# Substitutions in a minibinder against endoribonuclease YbeY

Target, bacterial endoribonuclease YbeY: MKIELENNSHVKCNEKGIQSVAEFALNKLGIHPDSELAIRLVTEEEISELHVKWMNLPGPTDVLSFPMDEMKPNSASNGPGIIGDIVLCPAFAEKNGKQSLEKELELLTVHGVLHLLGYDHQEILDEEIMFKLQEDFLNQWRMKV

Starting binder: MDERIFEILERALRENPYSEVEIEMLYSIARRLARMAEESGDLEEYVEKAERYFEEGMKAYSR

Predicted starting complex, target first:
Amino acid sequence: MKIELENNSHVKCNEKGIQSVAEFALNKLGIHPDSELAIRLVTEEEISELHVKWMNLPGPTDVLSFPMDEMKPNSASNGPGIIGDIVLCPAFAEKNGKQSLEKELELLTVHGVLHLLGYDHQEILDEEIMFKLQEDFLNQWRMKV
Amino acid sequence: MDERIFEILERALRENPYSEVEIEMLYSIARRLARMAEESGDLEEYVEKAERYFEEGMKAYSR
């Protein structure tokens, strides 16, 4: 998996851990291993600009996800693709989260990966599926590190 | 050869206001499209993707 990470947030983070959990989730979801993901850590001001622009909502948030190829789970036989971008705001995640910043960023990363692959939680059954996968991936990944 | 993808992006940048973080993200997307076009040998597929992403817009999801 080609996972580029750029940290412009001015917050020190476990960047290798973020890349690792993203790669783990993508592999478990059956995405072609030469596929590309970008992860960008940004300030509250920067993510607020994206939040207003792309979702028409004011203020910061902890994560935004931008799918590109709209890839699906178990699609490795279709070849590699551009999965998309995950934008994280560590400063907001620290204020908003109920766990350590490191664990919160791991959660938000897996959450973003699932959104990039078309998972949603607008309906109760979809929410149960998505959050189950999220919890399972985090538990499995954390047991191996 | 990847100039077509970047021309599409630069046209979108002239026609719409973007913040610095948005511009950085859009250039990163263009570089990935250009790299994939070169590796696949199918420039037209990635030009069409660039038109969709830069001219029609991107989807976003929050928490």
């Amino acid at each position: 998996m080609k996972i580029e990470l750029e940290n412009n947030s001015h917050v020190k983070c476990n960047e290798k851990g973020i890349q690792s959990v993203a790669e783990f989730a993508l592999n478990k979801l059956g995405i072609h291993p030469d596929s590309e993901l970008a992860i960008r850590l940004v300030t509250e001001e920067e993510i607020s600009e994206l939040h207003v622009k792309w979702m028409n909502l004011p203020g910061p948030t902890d994560v935004l996800s931008f799918p590109m190829d709209e890839m699906k789970p178990n699609s490795a036989s279709n070849g590699p693709g551009i999965i998309g971008d995950i934008v994280l705001c560590p400063a907001f995640a620290e204020k908003n989260g109920k766990q350590s910043l490191e664990k919160e960023l791991e959660l938000l990363t897996v959450h973003g990966v699932l959104h990039l692959l078309g998972y949603d939680h607008q309906e109760i059954l979809d929410e149960e599926i998505m959050f189950k996968l999220q919890e399972d991936f985090l538990n499995q990944w954390r047991m191996k590190v | 050869m990847d100039e077509r993808i970047f021309e599409i992006l630069e046209r979108a940048l002239r026609e719409n206001p973007y913040s610095e973080v948005e511009i950085e993200m859009l250039y990163s997307i263009a570089r990935r499209l250009a790299r994939m076009a070169e590796e696949s040998g199918d420039l037209e597929e990635y030009v069409e993707k660039a038109e969709r992403y830069f001219e029609e817009g991107m989807k976003a999801y929050s928490r």

All structures and binding effects described here are computed, not measured.

## 1. P17->D

Is binding up, down or flat after P17->D?

Prediction: Flat. The binder's loop residue P17 hydrogen-bonds through its backbone to target K53, which aspartate only grazes. Binder Y53 also loses a hydrogen bond to target D69. Neither bond seems essential, and the starting design remains the reference, the best design so far.

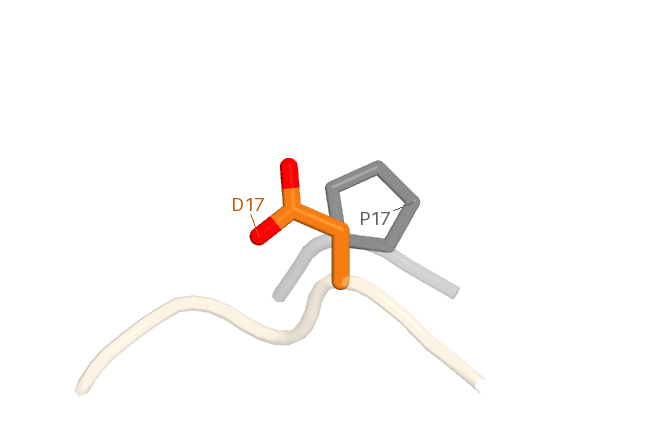
P17->D, with the old side chain gray and the new one orange; target residues, blue in close-ups, are too distant to appear here. The close-ups each come from a single predicted structure, whose polar contacts are dashed; the description keeps to bonds found in a majority of the models.

## 2. E24->K

Does the E24->K mutant retain, exceed or fall short of the reference's binding?

Prediction: It retains it. In binder helix 2, E24 forms a salt bridge with target R40, while lysine only brushes target N8 and R40. That bridge apparently adds little. The reference keeps E24.

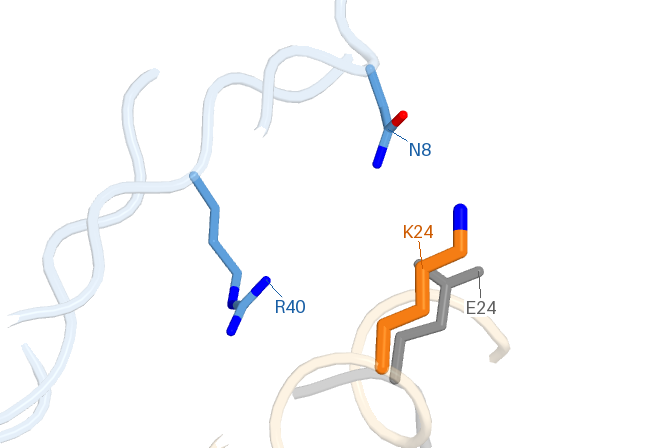
E24->K beside target N8 and R40.

## 3. Y53->M/A60->S

Is Y53->M/A60->S expected to keep, gain or lose binding?

Prediction: Likely to lose binding. In helix 3, methionine preserves the tyrosine's packing against target M68 but not its hydrogen bonds to M68 and D69. In the binder's tail, serine trades contact with target M55 for packing and a hydrogen bond at W54. Binder Y18 and R63 also lose contacts. The cost cannot be assigned to either substitution, and both are dropped.

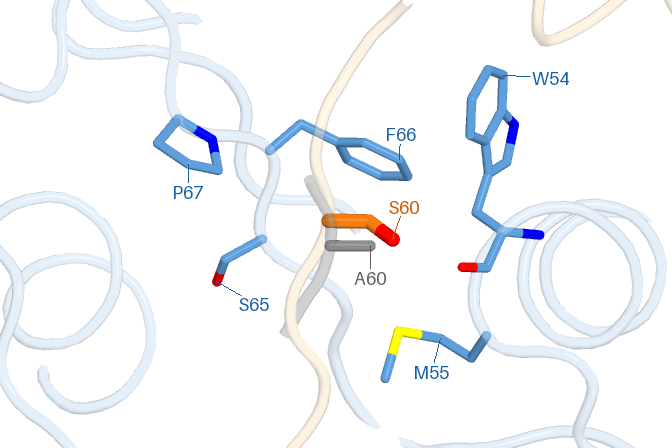
A60->S among target W54, M55 and F66.

## 4. R32->Q

Can R32->Q out-bind the reference?

Prediction: No, it falls short. From helix 2, R32 makes a salt bridge with target D85 and a hydrogen bond to the backbone of target G84. The shorter, neutral glutamine rests against target E36 and I82 but forms neither link, suggesting that arginine's charge and reach matter. R32 stays.

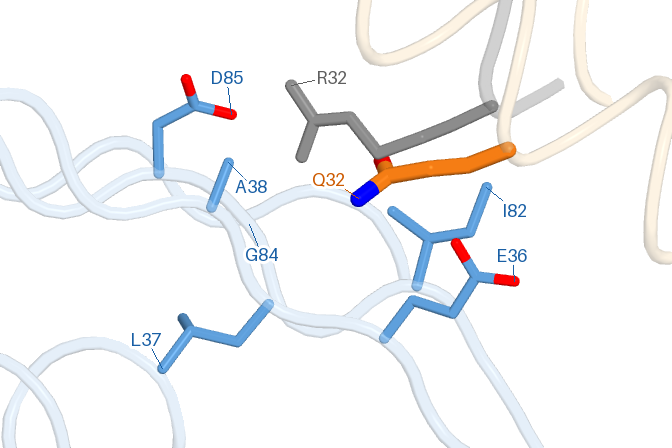
R32->Q with target E36, I82, G84 and D85.

## 5. E22->D/R63->F

Up, down or flat: where does binding go after E22->D/R63->F?

Prediction: Flat. In helix 2, aspartate stays against target L50 and exchanges contact with K53 for a hydrogen bond to W54. At the binder's last position, phenylalanine gives up salt bridges to target D62 and E104 and lies against V63, L107, L108 and H111. Nonpolar packing may offset the lost polar links. Neither substitution is adopted.

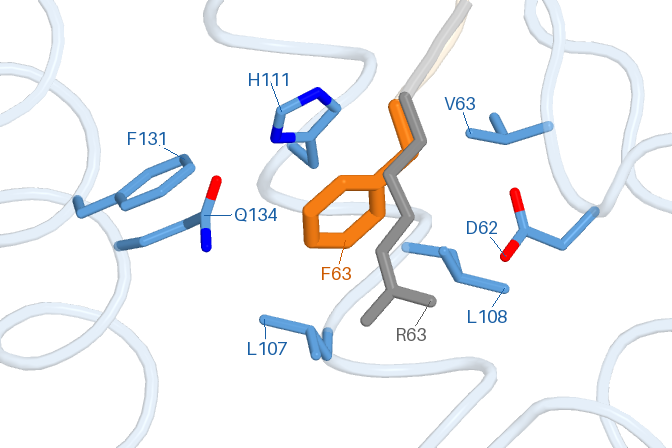
R63->F among target D62, V63, L107, L108 and H111.

## 6. E39->R

Does E39->R match, exceed or fall short of the reference's binding?

Prediction: It exceeds it. E39, in helix 2, pairs with target K2 but sits close to the negative charge of target E36. Arginine forms a salt bridge with E36 instead, so the gain plausibly comes from turning repulsion into attraction. This mutant becomes the reference.

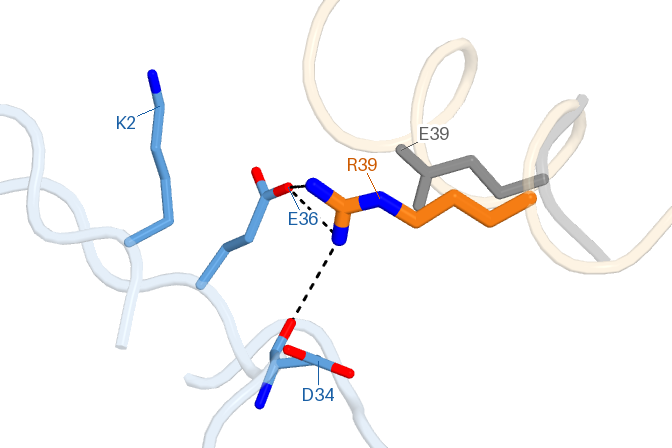
E39->R near target K2, D34 and E36.

## 7. R32->E

Should we expect R32->E to keep, gain or lose binding?

Prediction: Likely to lose a great deal. Glutamate finds a salt bridge with target K2, but forfeits arginine's links to G84 and D85 and brings negative charge next to E36. Along the same helix, binder E24 loses its bridge to target R40, and V21 and M25 lose touch with target L50. An acid appears ill suited to this acidic patch, and R32 stays.

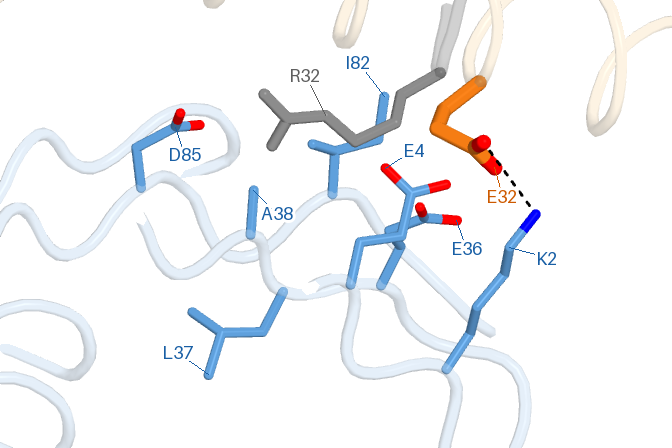
R32->E with target K2, E36, I82 and D85.

## 8. S28->D/M36->R

Can S28->D/M36->R bind more tightly than the reference?

Prediction: No, it falls short. Both positions lie in helix 2. Aspartate replaces a hydrogen bond to target E4 with a salt bridge to R40, but approaches the like-charged E6. Arginine bonds to target D34 and E36 while giving up methionine's packing against P80 and G81. Binder R32 also loses its hydrogen bond to target G84. Repulsion or the disturbance of R32 may outweigh the new bridges, and the pair is discarded.

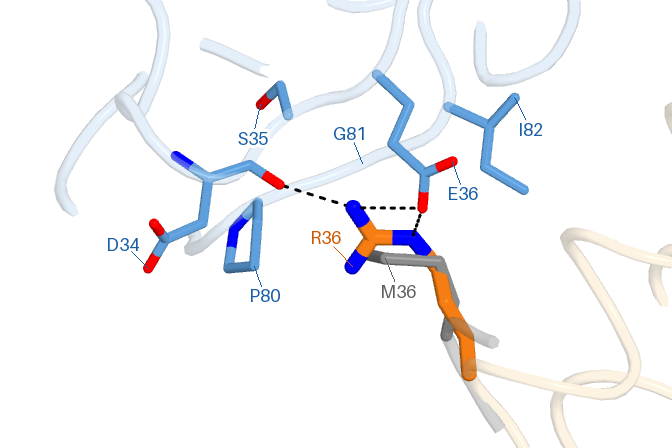
M36->R near target D34, E36, P80, G81 and I82.

## 9. I29->R

After I29->R, is binding up, down or flat?

Prediction: Up. Isoleucine in helix 2 leans on target M68. Arginine preserves that contact and adds a hydrogen bond to the backbone of target F66 and a salt bridge with D85. Its long stem seems to do isoleucine's job while its charged tip reaches new partners. The substitution joins R39 in the reference.

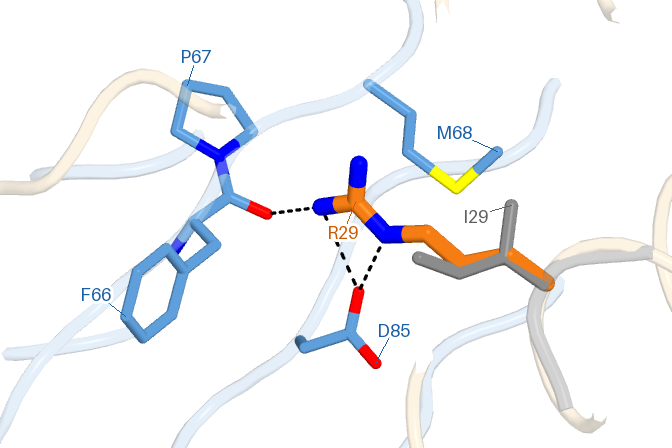
I29->R beside target F66, M68 and D85.

## 10. R31->K/R32->L

Does R31->K/R32->L retain the reference's binding, exceed it or fall short?

Prediction: It falls far short. Binder R31 only skims target E4, and lysine finds no lasting partner. Leucine at 32 still touches target E36 and I82 but cannot bond to G84 or D85, and binder Y53 loses its hydrogen bonds too. Given the earlier single substitutions at 32, losing that arginine is the likelier cause. Both arginines stay.

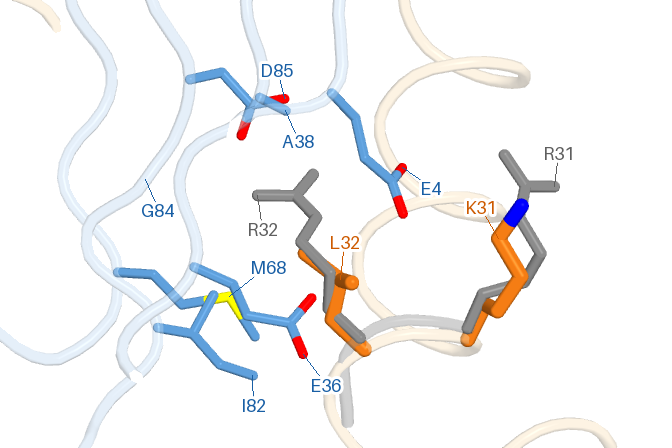
R31->K/R32->L with target E4, E36, I82, G84 and D85.

## 11. V21->R/L33->Q

Is V21->R/L33->Q likely to keep, gain or lose binding?

Prediction: Likely to lose binding. Early in helix 2, valine sits against target E46 and L50. Arginine leaves L50, bonding to target N8 and E46. Glutamine at 33 keeps leucine's neighbors, target M68 and I82, but offers these nonpolar residues a polar group. Poorer hydrophobic contact at either site could be responsible, and neither substitution is kept.

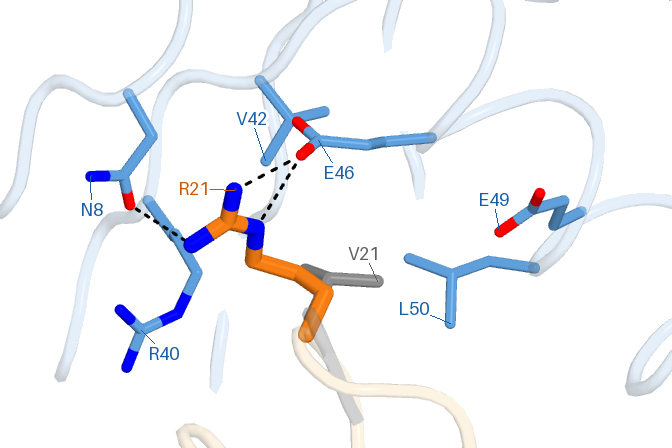
V21->R among target N8, V42, E46 and L50.

## 12. M58->F/Y61->I

Can the M58->F/Y61->I mutant out-bind the reference?

Prediction: Yes, it can. Both tail positions keep their partners: 58 lies against target W54 and F66, while 61 touches target P67 and H115 and pairs backbone to backbone with S65. Binder S62 and R63 gain packing nearby, and M25 loses some. A snugger tail is possible, but the contacts do not clearly explain the gain or which substitution supplies it. Both enter the reference.

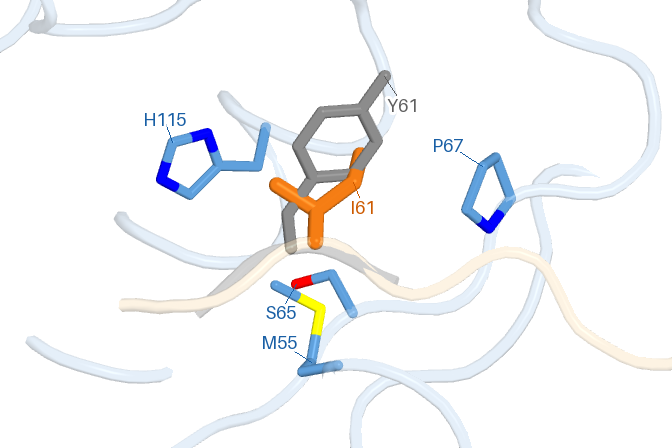
Y61->I with target M55, S65, P67 and H115.

## 13. Y46->F

Does Y46->F send binding up or down, or leave it flat?

Prediction: Flat. With or without its hydroxyl, this ring in helix 3 makes only glancing contact with target I82, so there is probably little to gain or lose. The reference keeps Y46.

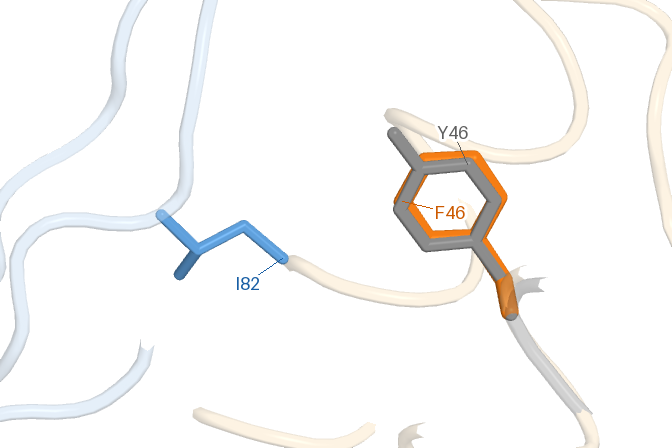
Y46->F near target I82.

## 14. Y53->H

Will Y53->H retain, exceed or fall short of the reference's binding?

Prediction: It retains it. Histidine still rests on target M68 but lacks tyrosine's hydrogen bonds to the M68 backbone and to D69. These bonds from helix 3 therefore look dispensable, and their loss alone probably does not explain Y53->M/A60->S. The reference is unchanged.

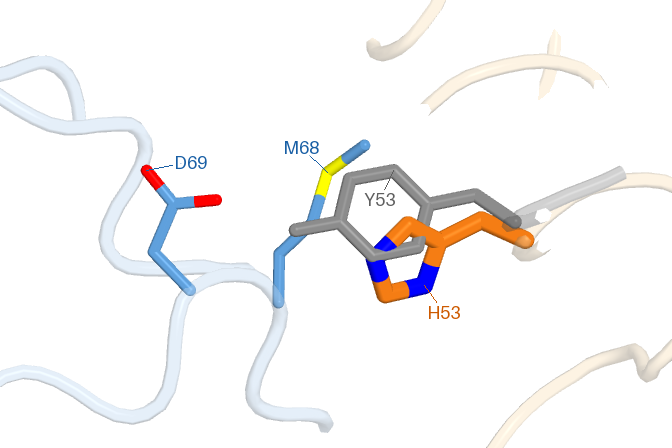
Y53->H beside target M68 and D69.

## 15. Y53->H/S62->A

Would Y53->H/S62->A be expected to keep, gain or lose binding?

Prediction: Likely to keep it. Histidine again preserves only the packing against target M68. In the tail, alanine loses serine's contact with target M55, but the hydrogen bond to H115 survives, as it comes from the binder's backbone. The serine hydroxyl seems unnecessary. Neither substitution is carried forward.

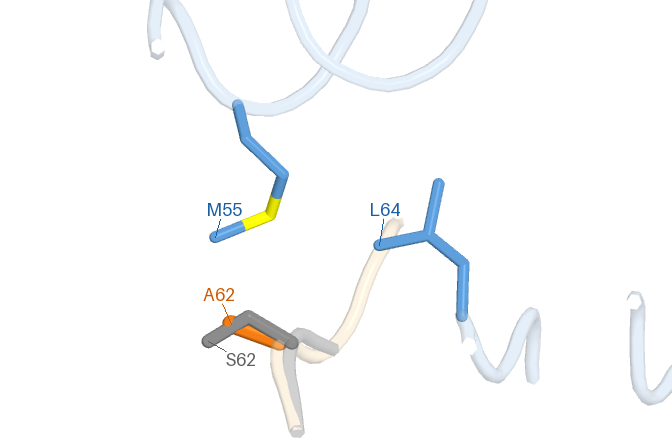
S62->A near target M55 and L64.

## 16. E24->R

Can E24->R bind better than the reference?

Prediction: No, it ties. Arginine keeps this helix 2 position's hydrogen bonds to target N8 and R40. The salt bridge with R40 gives way to a meeting of like charges, while a new bridge forms with target E46. These effects may cancel, and E24 stays.

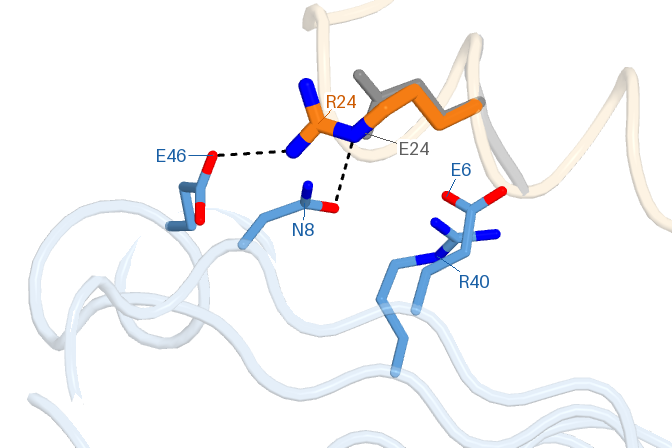
E24->R among target E6, N8, R40 and E46.

## 17. I61->E

Is binding up, down or flat with I61->E?

Prediction: Down. The tail's backbone pairing with target S65 persists, and glutamate hydrogen-bonds to H115, but isoleucine's packing against P67 and H115 is gone. Binder S62 also leaves target M55. Tyrosine and isoleucine both cover this surface, which suggests that it prefers nonpolar bulk to a charged group. I61 stays.

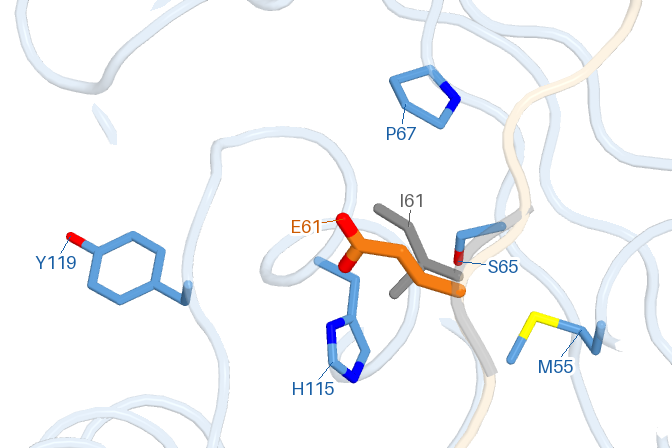
I61->E with target M55, S65, P67 and H115.

## 18. M36->A

Does M36->A equal, exceed or fall short of the reference's binding?

Prediction: It equals it. Methionine in helix 2 spans target P80, G81 and I82, whereas alanine reaches only I82. The extra packing appears to matter little, so its loss is unlikely to explain S28->D/M36->R by itself. The reference keeps M36.

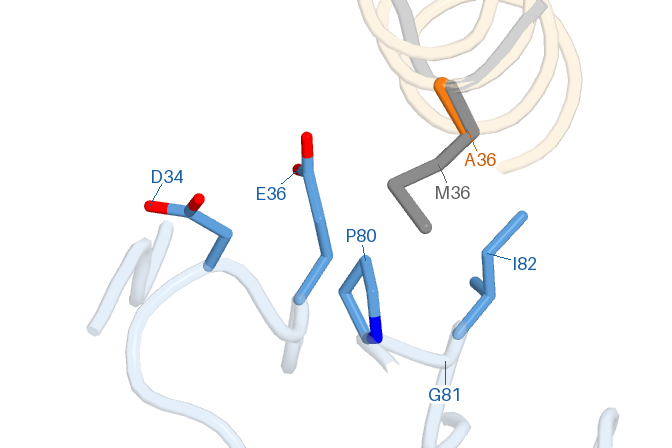
M36->A near target P80, G81 and I82.

## 19. E24->R/S62->A

Is the E24->R/S62->A mutant expected to keep, gain or lose binding?

Prediction: Likely to keep it. Arginine again bridges to target E46 while sitting near the positive R40. Alanine holds the backbone hydrogen bond to target H115 and, this time, the contact with M55. Both binder positions appear tolerant, and the reference stands.

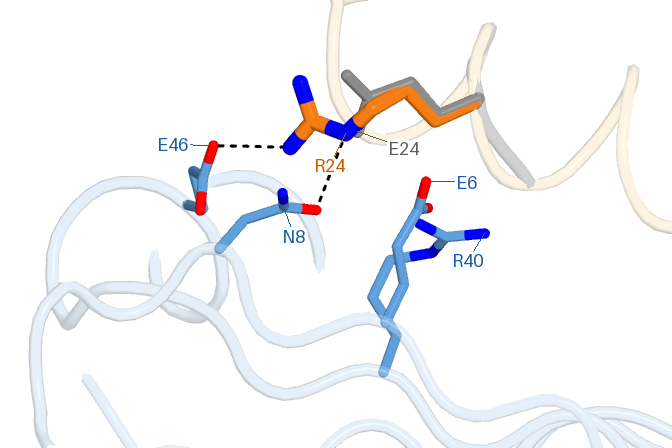
E24->R, from the double mutant, with target E6, N8, R40 and E46.

## What does YbeY want from a binder?

The best design overall: MDERIFEILERALRENPYSEVEIEMLYSRARRLARMAERSGDLEEYVEKAERYFEEGFKAISR

It carries I29->R/E39->R/M58->F/Y61->I and is predicted to bind far better than the starting design, with a confidently modelled interface.

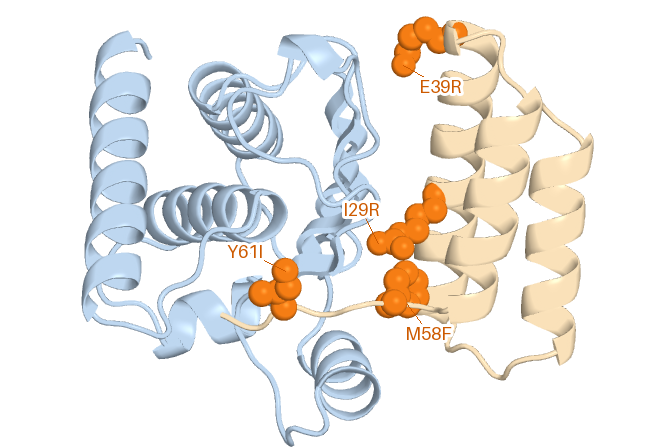
The final complex, with the target pale blue, the binder pale orange and the side chains that differ from the start as orange spheres.

The predictions favor arginines along helix 2 where they meet the target's acidic residues. Binder R32 engages target D85 and the G84 backbone, and every mutant replacing it is predicted to bind worse. Binder R29 also reaches target D85 without sacrificing packing, and R39 pairs with target E36.

In the tail, they favor nonpolar side chains: binder F58 against target W54 and F66, together with I61 against target P67 and H115, while the backbone pairs with target S65. Binder V21 and L33 also seem best left nonpolar, though they are only tested together. Binder positions 17, 24, 46 and 62 accept the substitutions tried, as does 36 with alanine and 53 with histidine.

The predictions argue against acids at binder positions 32 and 61, and against assuming that a new salt bridge is a gain. The bridges that help here preserve existing packing or relieve a repulsion.